An antibody Fv against a bacterial Smr domain-containing protein

The starting design is an antibody Fv that sits on a bacterial Smr domain-containing protein mainly through its heavy-chain loops, with a smaller contribution from the light chain. All structures and changes in binding described here are predictions, and none has been measured.

Target sequence: MKYKLPELDLHGIYHIEVPAKVNKFLEDNQDNLPVLIITGNSNRMITIVKETVKSKGLEMNVKSHYNLGSFVIS

Starting design: VH: QVQLQESGPGLVKPSQTLSLTCTVSGGSIDYFAISWSWIRQPPGKGLEWIGVIVLFDQTFYSPSLKSRVSISWDTSKNQFSLKLSSVTPADTAVYYCARAYNEGNSSWLDYWGQGTMVTVSS VL: QSALTQPPSVSGTPGQSVTISCAGANNDFKNMDRVSWYQQLPGTAPKLMIYKASKRPSGIPDRFSGSKSGNTASLTISGLQAEDEADYYCASIDSSDDSVFGTGTKLTVL

Computed backbone of the complex, before any changes:
Amino acid sequence: MKYKLPELDLHGIYHIEVPAKVNKFLEDNQDNLPVLIITGNSNRMITIVKETVKSKGLEMNVKSHYNLGSFVIS
Amino acid sequence: QVQLQESGPGLVKPSQTLSLTCTVSGGSIDYFAISWSWIRQPPGKGLEWIGVIVLFDQTFYSPSLKSRVSISWDTSKNQFSLKLSSVTPADTAVYYCARAYNEGNSSWLDYWGQGTMVTVSS
Amino acid sequence: QSALTQPPSVSGTPGQSVTISCAGANNDFKNMDRVSWYQQLPGTAPKLMIYKASKRPSGIPDRFSGSKSGNTASLTISGLQAEDEADYYCASIDSSDDSVFGTGTKLTVL
Repeated sequence: MKYKLPELDLHGIYHIEVPAKVNKFLEDNQDNLPVLIITGNSNRMITIVKETVKSKGLEMNVKSHYNLGSFVIS
Repeated sequence: QVQLQESGPGLVKPSQTLSLTCTVSGGSIDYFAISWSWIRQPPGKGLEWIGVIVLFDQTFYSPSLKSRVSISWDTSKNQFSLKLSSVTPADTAVYYCARAYNEGNSSWLDYWGQGTMVTVSS
Repeated sequence: QSALTQPPSVSGTPGQSVTISCAGANNDFKNMDRVSWYQQLPGTAPKLMIYKASKRPSGIPDRFSGSKSGNTASLTISGLQAEDEADYYCASIDSSDDSVFGTGTKLTVL
């Protein structure tokens, strides 16, 4: 059996659009946590995503100590 | 031009907690591709990874030390710290702090402190 | 925790090439794609020589090269010089996401 988290990849998404896309993704998957959000190594993108995830009362953690552009939301 | 400098006591008694601080200069601690590591080297022996702290105060530790180790930030002082509890003479080593750079599912240590010798002895 | 095994020592004469191996077991290190190499001169902190198996940081001479094959990574030092006498460590990330240093190799320049 193969298992993969639901995933949102934000590469190429304008920062102004990010809160709405993240909110919709989290709402669409609220019963299927954890999910993965990919930001890349952009400080601004990571900050916007963190603020959005925090507003939903969820936790945001890096996927691994060597990939700081992918986050598990739970 | 990142520079790292370890500080702390050079002598610690068995059963006590070893506490070290790494002061970072010439760079910002809040780079999100960057994480901060502790490594040690017993006299005459090889390098041993202790652990790393990444963004959001998340930490990852060597399995052999995980029950005794704690790494933390103090962003107001541009410092990160190591605590290793219940030390024994086997914890005698030079302790290094280092910057980890992370890219492409890979990580490497591109800047190192000079190291500080910690002796655990009665 | 997985191991990265290096020969305890290697030696060469000035002008020769030497190769230092770094072997992992059972594909624990993803074909050594993520290996880094560190030089430690006597009494000093380690210095990054190679990252991502074969890339050199700025300021590292091109006579230092890294390669990999299967579960083995290699550091090759060509045109060996007396100042290359040092301890060398490989490092990578194992299948449990733990960072691991190799056992270390003392290079002696005869």

Binder residues carry the prefix H: or L: for the heavy or light chain, and target residues have no prefix. Numbering is sequential along each chain and follows no antibody scheme.

In CDR-H1, H:Phe32 rests against the helical residues Asn43 and Ile46. CDR-H2 covers a largely hydrophobic surface that includes Met60, Val62, Leu68 and Phe71, with H:Gln58 hydrogen bonding to the Val62 backbone. CDR-H3 and CDR-L3 gather around the target loop from His65 to Leu68, especially Tyr66. Each mutant is made from the best design so far, called the parent, and is compared with it.

The first mutant changes H:Glu103, a CDR-H3 residue that only grazes Tyr66, to Asn. It ranks about level with the parent. The new side chain is just as peripheral. Nearby, H:Gly104 gains a backbone hydrogen bond with Tyr66 and L:Ile93 meets His65, while H:Asn105 loses its contacts with Tyr66 and Asn67. These shifts may cancel, and the substitution is not kept.

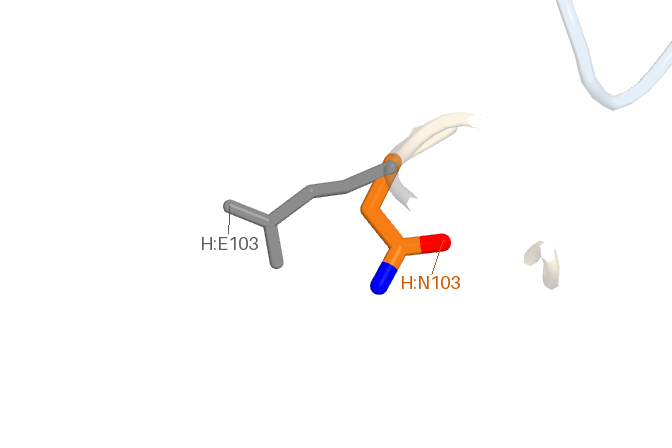
The site of H:Glu103 to Asn, with the old side chain gray and the new one orange; target residues, in views that include them, are blue. Each close-up shows one of several predicted models, with close polar atoms joined by dashes; the text goes by what most predictions agree on, which may be fewer bonds.

H:Phe32 to Ala removes the ring that lies against Asn43 and Ile46. By the model this mutant is more likely to bind, and it becomes the parent. The alanine touches Asn41, its backbone hydrogen bonds to Asn43, and H:Phe56 now reaches Ile46. A small side chain probably lets the CDR-H1 main chain settle against this polar patch, while CDR-H2 takes over the hydrophobic contact.

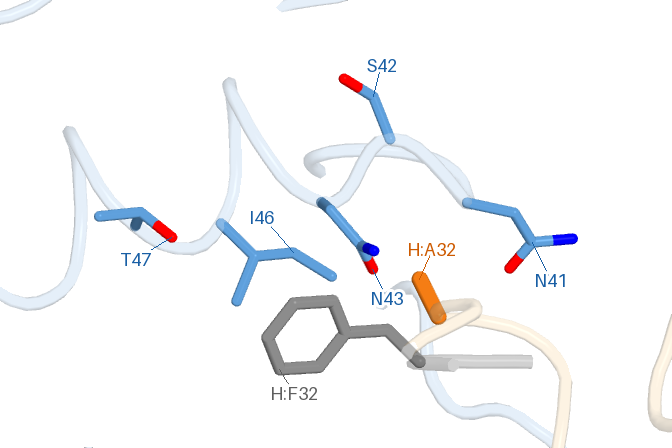
H:Phe32 to Ala, shown with Asn41, Asn43 and Ile46.

Further along CDR-H1, H:Ser35, in faint contact with His65 and Leu68, is changed to Lys. The mutant ranks far worse. The lysine hydrogen bonds to His65 and H:Asn102 gains hydrogen bonds of its own, but H:Val54 leaves His65, and Tyr66 loses both its packing with H:Asn102 and its hydrogen bond to L:Asp97. The new bonds apparently do not repay the cost of fitting a long, charged side chain beside this loop.

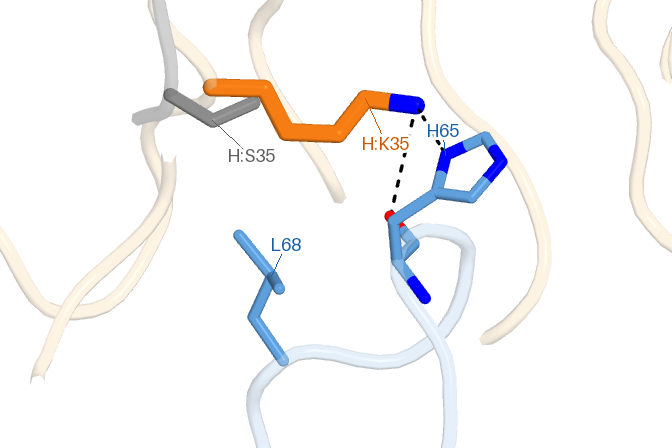
H:Ser35 to Lys, beside His65 and Leu68.

H:Ala32 to Tyr replaces the residue that touches Asn41 and bonds to Asn43 through its backbone. The model finds this mutant less likely to bind. Tyrosine lies against Asn43 but keeps neither of alanine's interactions, and H:Val54 loses contact with Val62. As with phenylalanine, a ring seems to hold the main chain away from the target.

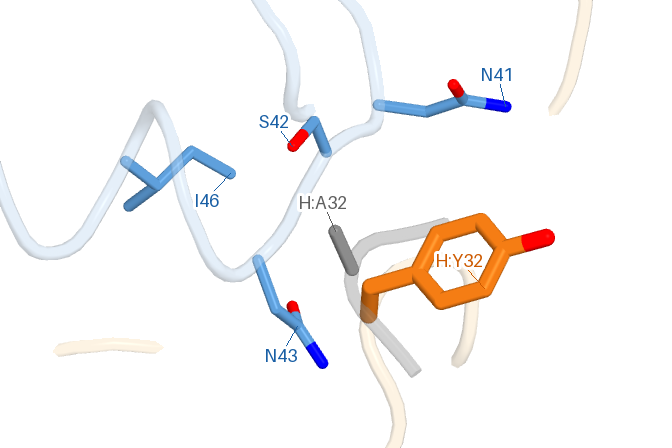
H:Ala32 to Tyr, with Asn41, Asn43 and Ile46.

The next mutant combines H:Tyr31 to Phe, H:Phe60 to Lys and H:Asn105 to Trp. In the parent, H:Tyr31 skims Asn43, H:Phe60 covers Val62, Ser64 and His65, and H:Asn105 touches Tyr66 and hydrogen bonds to Asn67. The combination ranks far worse. It cannot be placed reliably on the target, so its contacts are unknown. Trading a packed ring for a charge and crowding CDR-H3 are both plausible causes, but they cannot be separated.

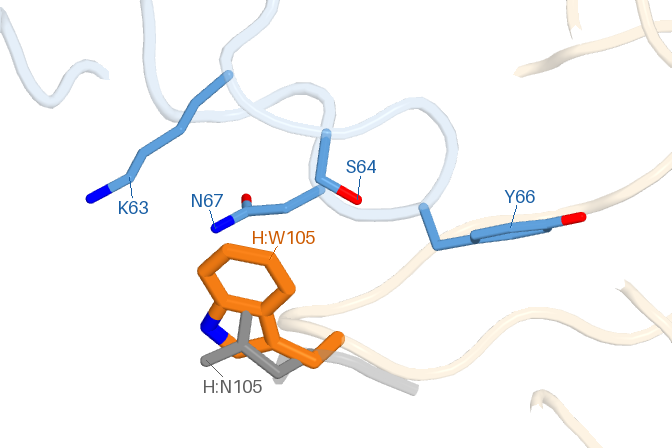
H:Asn105 to Trp, with Lys63, Ser64, Tyr66 and Asn67.

H:Phe60 to Tyr, made alone, adds a hydroxyl to the ring over Val62, Ser64 and His65. This ranks worse than the parent. The ring keeps the same partners, while H:Leu55 gains contact with Leu68 and H:Val54 loses Val62. The contacts give no clear explanation, although the hydroxyl finds no hydrogen bond on the target and may be costly to bury.

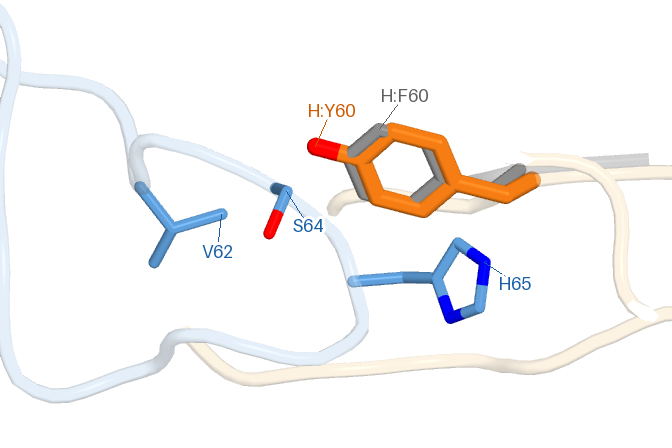
H:Phe60 to Tyr, next to Val62, Ser64 and His65.

H:Ala32 to Thr is then joined with L:Asp97 to Val and L:Ser99 to Thr. The alanine sits at Asn41 and Asn43, L:Asp97 hydrogen bonds to Tyr66 and, through its backbone, to His65, and L:Ser99 hardly reaches His65. Binding is predicted to be far less likely. H:Thr32 bonds to the Asn41 backbone and touches Asn43 and Ile46, but lacks the backbone bond to Asn43. L:Val97 keeps the bond to His65 and still lies against Tyr66, yet its side chain cannot hydrogen bond. L:Thr99 stays marginal. Either lost bond could contribute.

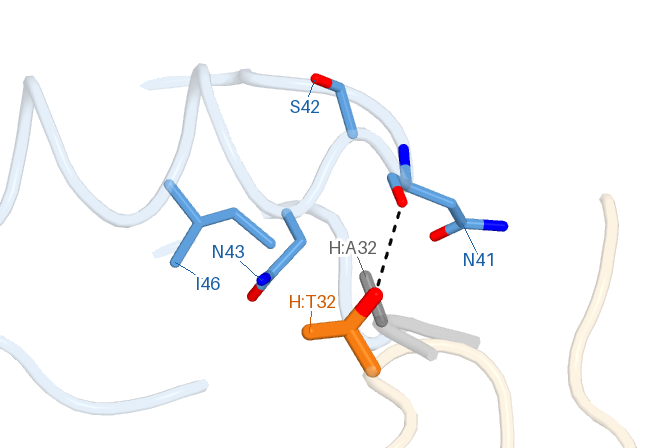
H:Ala32 to Thr, with Asn41, Ser42, Asn43 and Ile46.

In CDR-L3, L:Ile93 to Val shortens a side chain that leans on Tyr66. The mutant ranks better and is carried forward. Valine still touches Tyr66, and the contact changes appear in CDR-H3, where H:Asn102 exchanges its packing against Tyr66 for hydrogen bonds to Asn41 and the Tyr66 backbone, along with a contact to Asn67. Removing a carbon may give the target loop room to seat between the two chains.

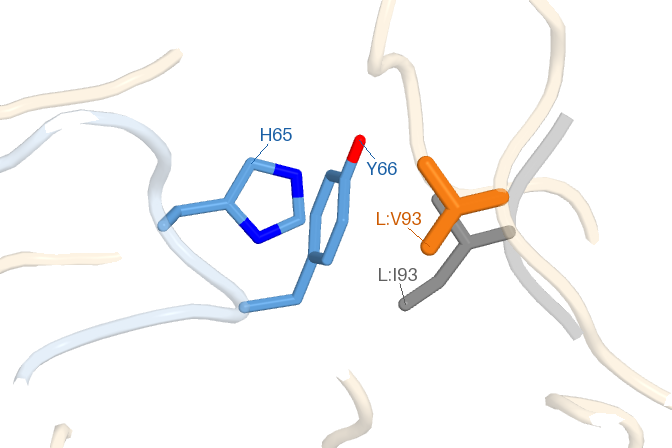
L:Ile93 to Val, beside His65 and Tyr66.

H:Ser107 to Thr adds a methyl group to another neighbor of Tyr66, this time in CDR-H3. By the model, binding becomes less likely. Threonine retains the contact and H:Phe60 picks up Ser64, but the hydrogen bond from H:Asn102 to Asn41 disappears. This again suggests that space around Tyr66 is limited.

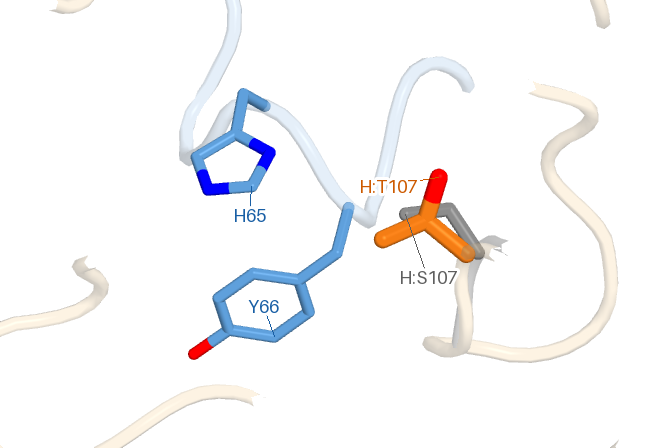
H:Ser107 to Thr, with His65 and Tyr66.

H:Tyr101 to Lys alters a CDR-H3 residue that has no lasting contact with the target. The ranking is essentially unchanged, and the parent stays. Lysine does not engage the target either, which probably explains why such different chemistry is tolerated.

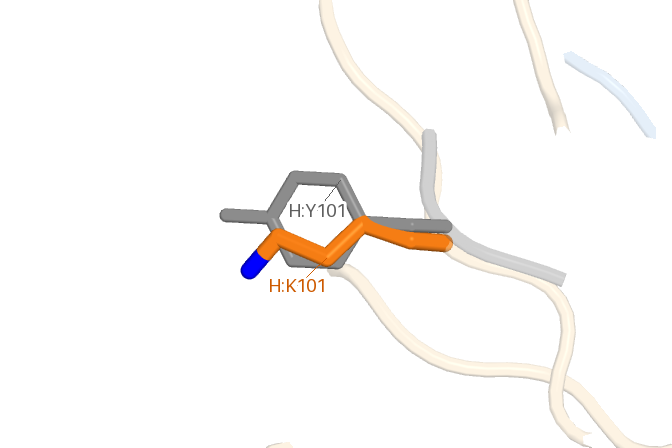
The site of H:Tyr101 to Lys.

H:Tyr31 to Glu places a negative charge where the ring only skims Asn43. The mutant is about as likely to bind as the parent, by the model, and is not adopted. Glutamate makes the same glancing contact, so this side chain appears to matter little.

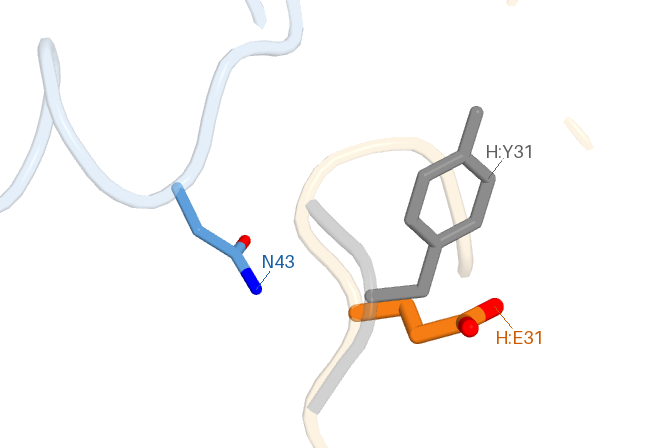
H:Tyr31 to Glu, near Asn43.

In CDR-H2, H:Gln58 lies along Asn61 and hydrogen bonds to the Val62 backbone. Changing it to Lys gives a mutant that ranks worse. Lysine loses the hydrogen bond and scarcely reaches Asn61. The glutamine amide, which can both donate and accept hydrogen bonds, probably suits an exposed strand backbone better than an amine that can only donate.

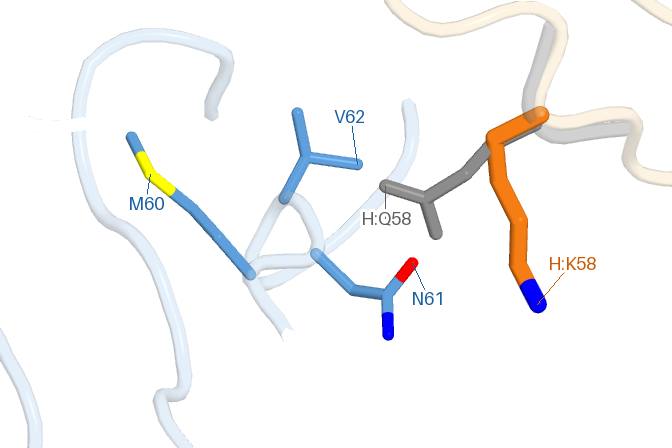
H:Gln58 to Lys, alongside Met60, Asn61 and Val62.

H:Ala32 to Asn, H:Ala33 to Leu and H:Val54 to His are made together. Both alanines touch Asn41, H:Ala32 also engages Asn43, and H:Val54 sits among Val62, His65 and Leu68. The model rates this mutant far less likely to bind. No dependable arrangement of the complex emerges. Each substitution enlarges a side chain already in contact, so crowding is a reasonable guess, though no single position can be blamed.

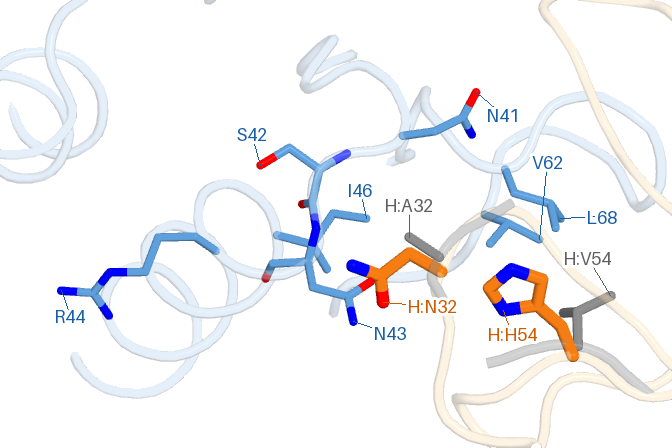
H:Ala32 to Asn and H:Val54 to His, overlaid on the parent's pose, with Asn41, Asn43, Val62 and Leu68.

Another mutant carries H:Ile34 to Val, H:Asn105 to Asp and H:Ser106 to Ile. Beforehand, H:Ile34 grazes Leu68, H:Asn105 touches Tyr66 and hydrogen bonds to Asn67, and H:Ser106 pairs backbone to backbone with Tyr66. This mutant ranks better, and all three substitutions pass into the parent. H:Val34 remains marginal, H:Asp105 rests on Asn67 without the hydrogen bond, and H:Ile106 preserves the backbone pairing. H:Leu55 shifts from Val62 and Phe71 to Ile46. These contacts do not account for the gain. A β-branched isoleucine might steady CDR-H3, but its effect is not isolated.

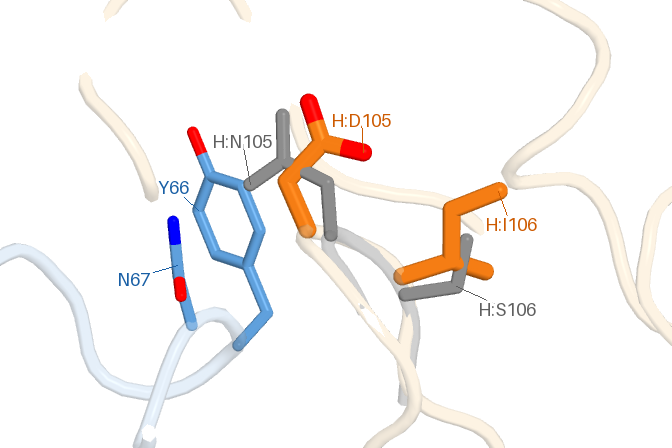
H:Asn105 to Asp and H:Ser106 to Ile, with Tyr66 and Asn67.

H:Phe56 to Met, H:Gln58 to Val and H:Asp105 to Ser follow as a group. The phenylalanine spans Ile46, Lys50, Met60 and Phe71, the glutamine holds the strand at Asn61 and Val62, and the aspartate touches Asn67. The result is a worse ranking. Methionine misses Ile46, valine touches Val62 without bonding to its backbone, and serine keeps the Asn67 contact. H:Val54 also loses Val62. The lost strand hydrogen bond echoes H:Gln58 to Lys, although thinner hydrophobic packing may contribute too.

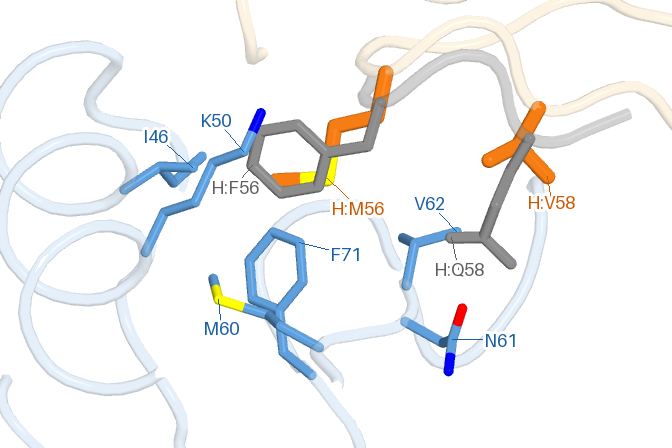
H:Phe56 to Met and H:Gln58 to Val, with Ile46, Lys50, Met60, Asn61, Val62 and Phe71.

H:Phe56 to Leu is combined with H:Asn102 to Tyr and H:Ile106 to Gln. In the parent, H:Phe56 covers the same hydrophobic patch, H:Asn102 hydrogen bonds to Asn41 and the backbones of Tyr66 and Leu68, and H:Ile106 pairs with the Tyr66 backbone. By the model, this mutant is far less likely to bind. Leucine, like methionine, falls short of Ile46. H:Tyr102 lies against His65, Tyr66 and Leu68 and bonds to the His65 backbone, but the asparagine's network is gone, as is the backbone pairing at H:Gln106. H:Leu55 regains Val62 and Phe71, and H:Asp105 meets Tyr66. The added packing seems a poor exchange for the combined losses.

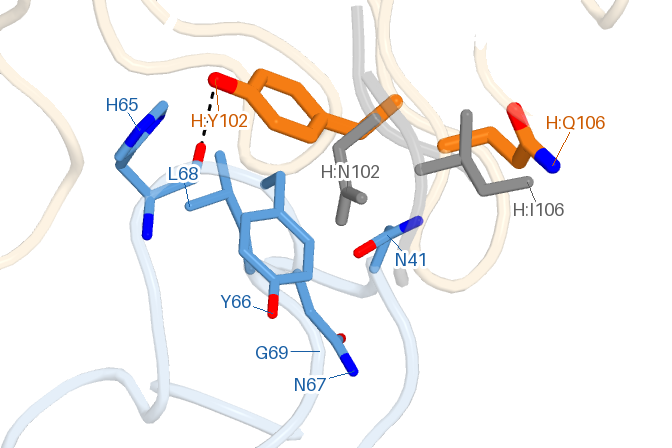
H:Asn102 to Tyr and H:Ile106 to Gln, with Asn41 and the loop from His65 to Gly69.

The next combination is H:Ala32 to Asp, H:Asp57 to Gly and L:Val93 to Ile. The alanine lies against Asn41 and Asn43, H:Asp57 has no persistent target contact, and the valine touches Tyr66. It ranks worse than the parent. H:Asp32 hydrogen bonds to Asn43 but gives up the backbone bond and the Asn41 contact, H:Gly57 stays clear of the target, and L:Ile93 still meets Tyr66. H:Leu55 and H:Asn102 gain contacts. The outcome fits the earlier preference for H:Ala32 and L:Val93, though a more flexible CDR-H2 could also play a part.

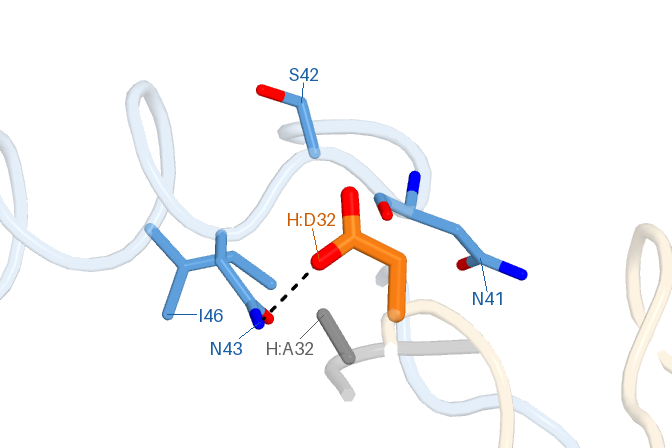
H:Ala32 to Asp, with Asn41, Ser42, Asn43 and Ile46.

H:Asp30 to Ser changes a CDR-H1 residue whose backbone hydrogen bonds to Asn43. The ranking hardly moves, and the parent is retained. Serine makes the same bond, as expected for an interaction that does not use the side chain.

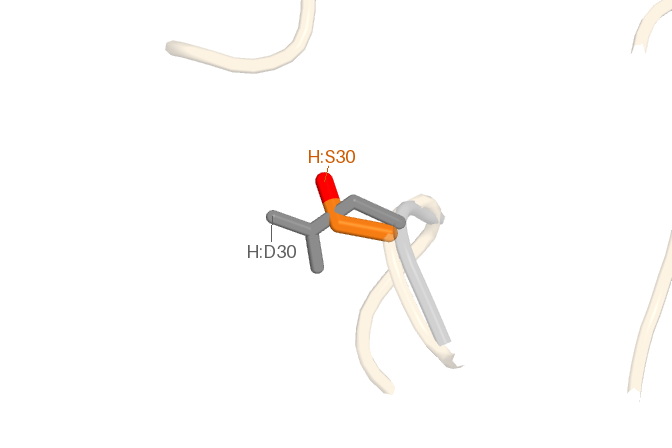
The site of H:Asp30 to Ser.

The best design overall carries H:Phe32 to Ala, H:Ile34 to Val, H:Asn105 to Asp, H:Ser106 to Ile and L:Ile93 to Val. It ranks far better than the starting design, and its interface is predicted with confidence.

Final design: VH: QVQLQESGPGLVKPSQTLSLTCTVSGGSIDYAAVSWSWIRQPPGKGLEWIGVIVLFDQTFYSPSLKSRVSISWDTSKNQFSLKLSSVTPADTAVYYCARAYNEGDISWLDYWGQGTMVTVSS VL: QSALTQPPSVSGTPGQSVTISCAGANNDFKNMDRVSWYQQLPGTAPKLMIYKASKRPSGIPDRFSGSKSGNTASLTISGLQAEDEADYYCASVDSSDDSVFGTGTKLTVL

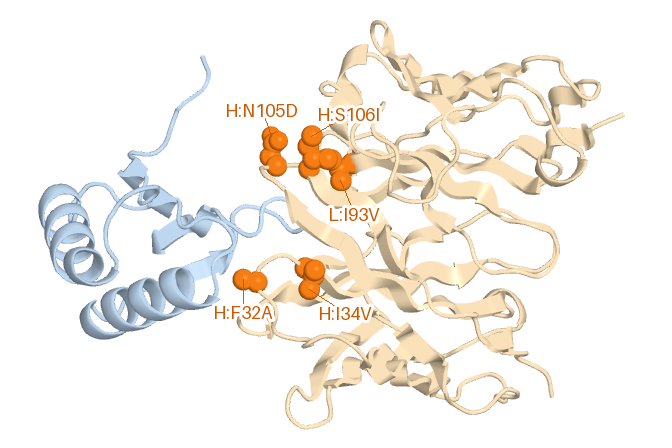
The whole final complex, with the target pale blue, the binder pale orange and the side chains that differ from the start as orange spheres.

The predictions favor a binder that treats three parts of this target differently. At Asn41 and Asn43, they favor a small residue, H:Ala32, that lets the CDR-H1 backbone do the hydrogen bonding. Aromatic rings rank worse there, as does every combination containing Thr, Asn or Asp at that position. Across the helix and strands, they favor the hydrophobic set of H:Val54, H:Leu55, H:Phe56 and H:Phe60, with the amide of H:Gln58 bonded to the Val62 backbone. Single substitutions support H:Gln58 and H:Phe60, whereas the case for the others rests on contacts or combined mutants.

At the loop from His65 to Leu68, the favored design supplies hydrogen bonds from H:Asn102, L:Asp97 and the backbone of H:Ile106, and flanks Tyr66 with the compact L:Val93 and H:Ser107. The peripheral H:Asp30, H:Tyr31, H:Tyr101 and H:Glu103 each tolerate the one substitution tried alone. The changes to avoid, by the model, are lysine in place of H:Ser35 or H:Gln58, a hydroxyl on H:Phe60, and added bulk at H:Ala32, L:Val93 or H:Ser107.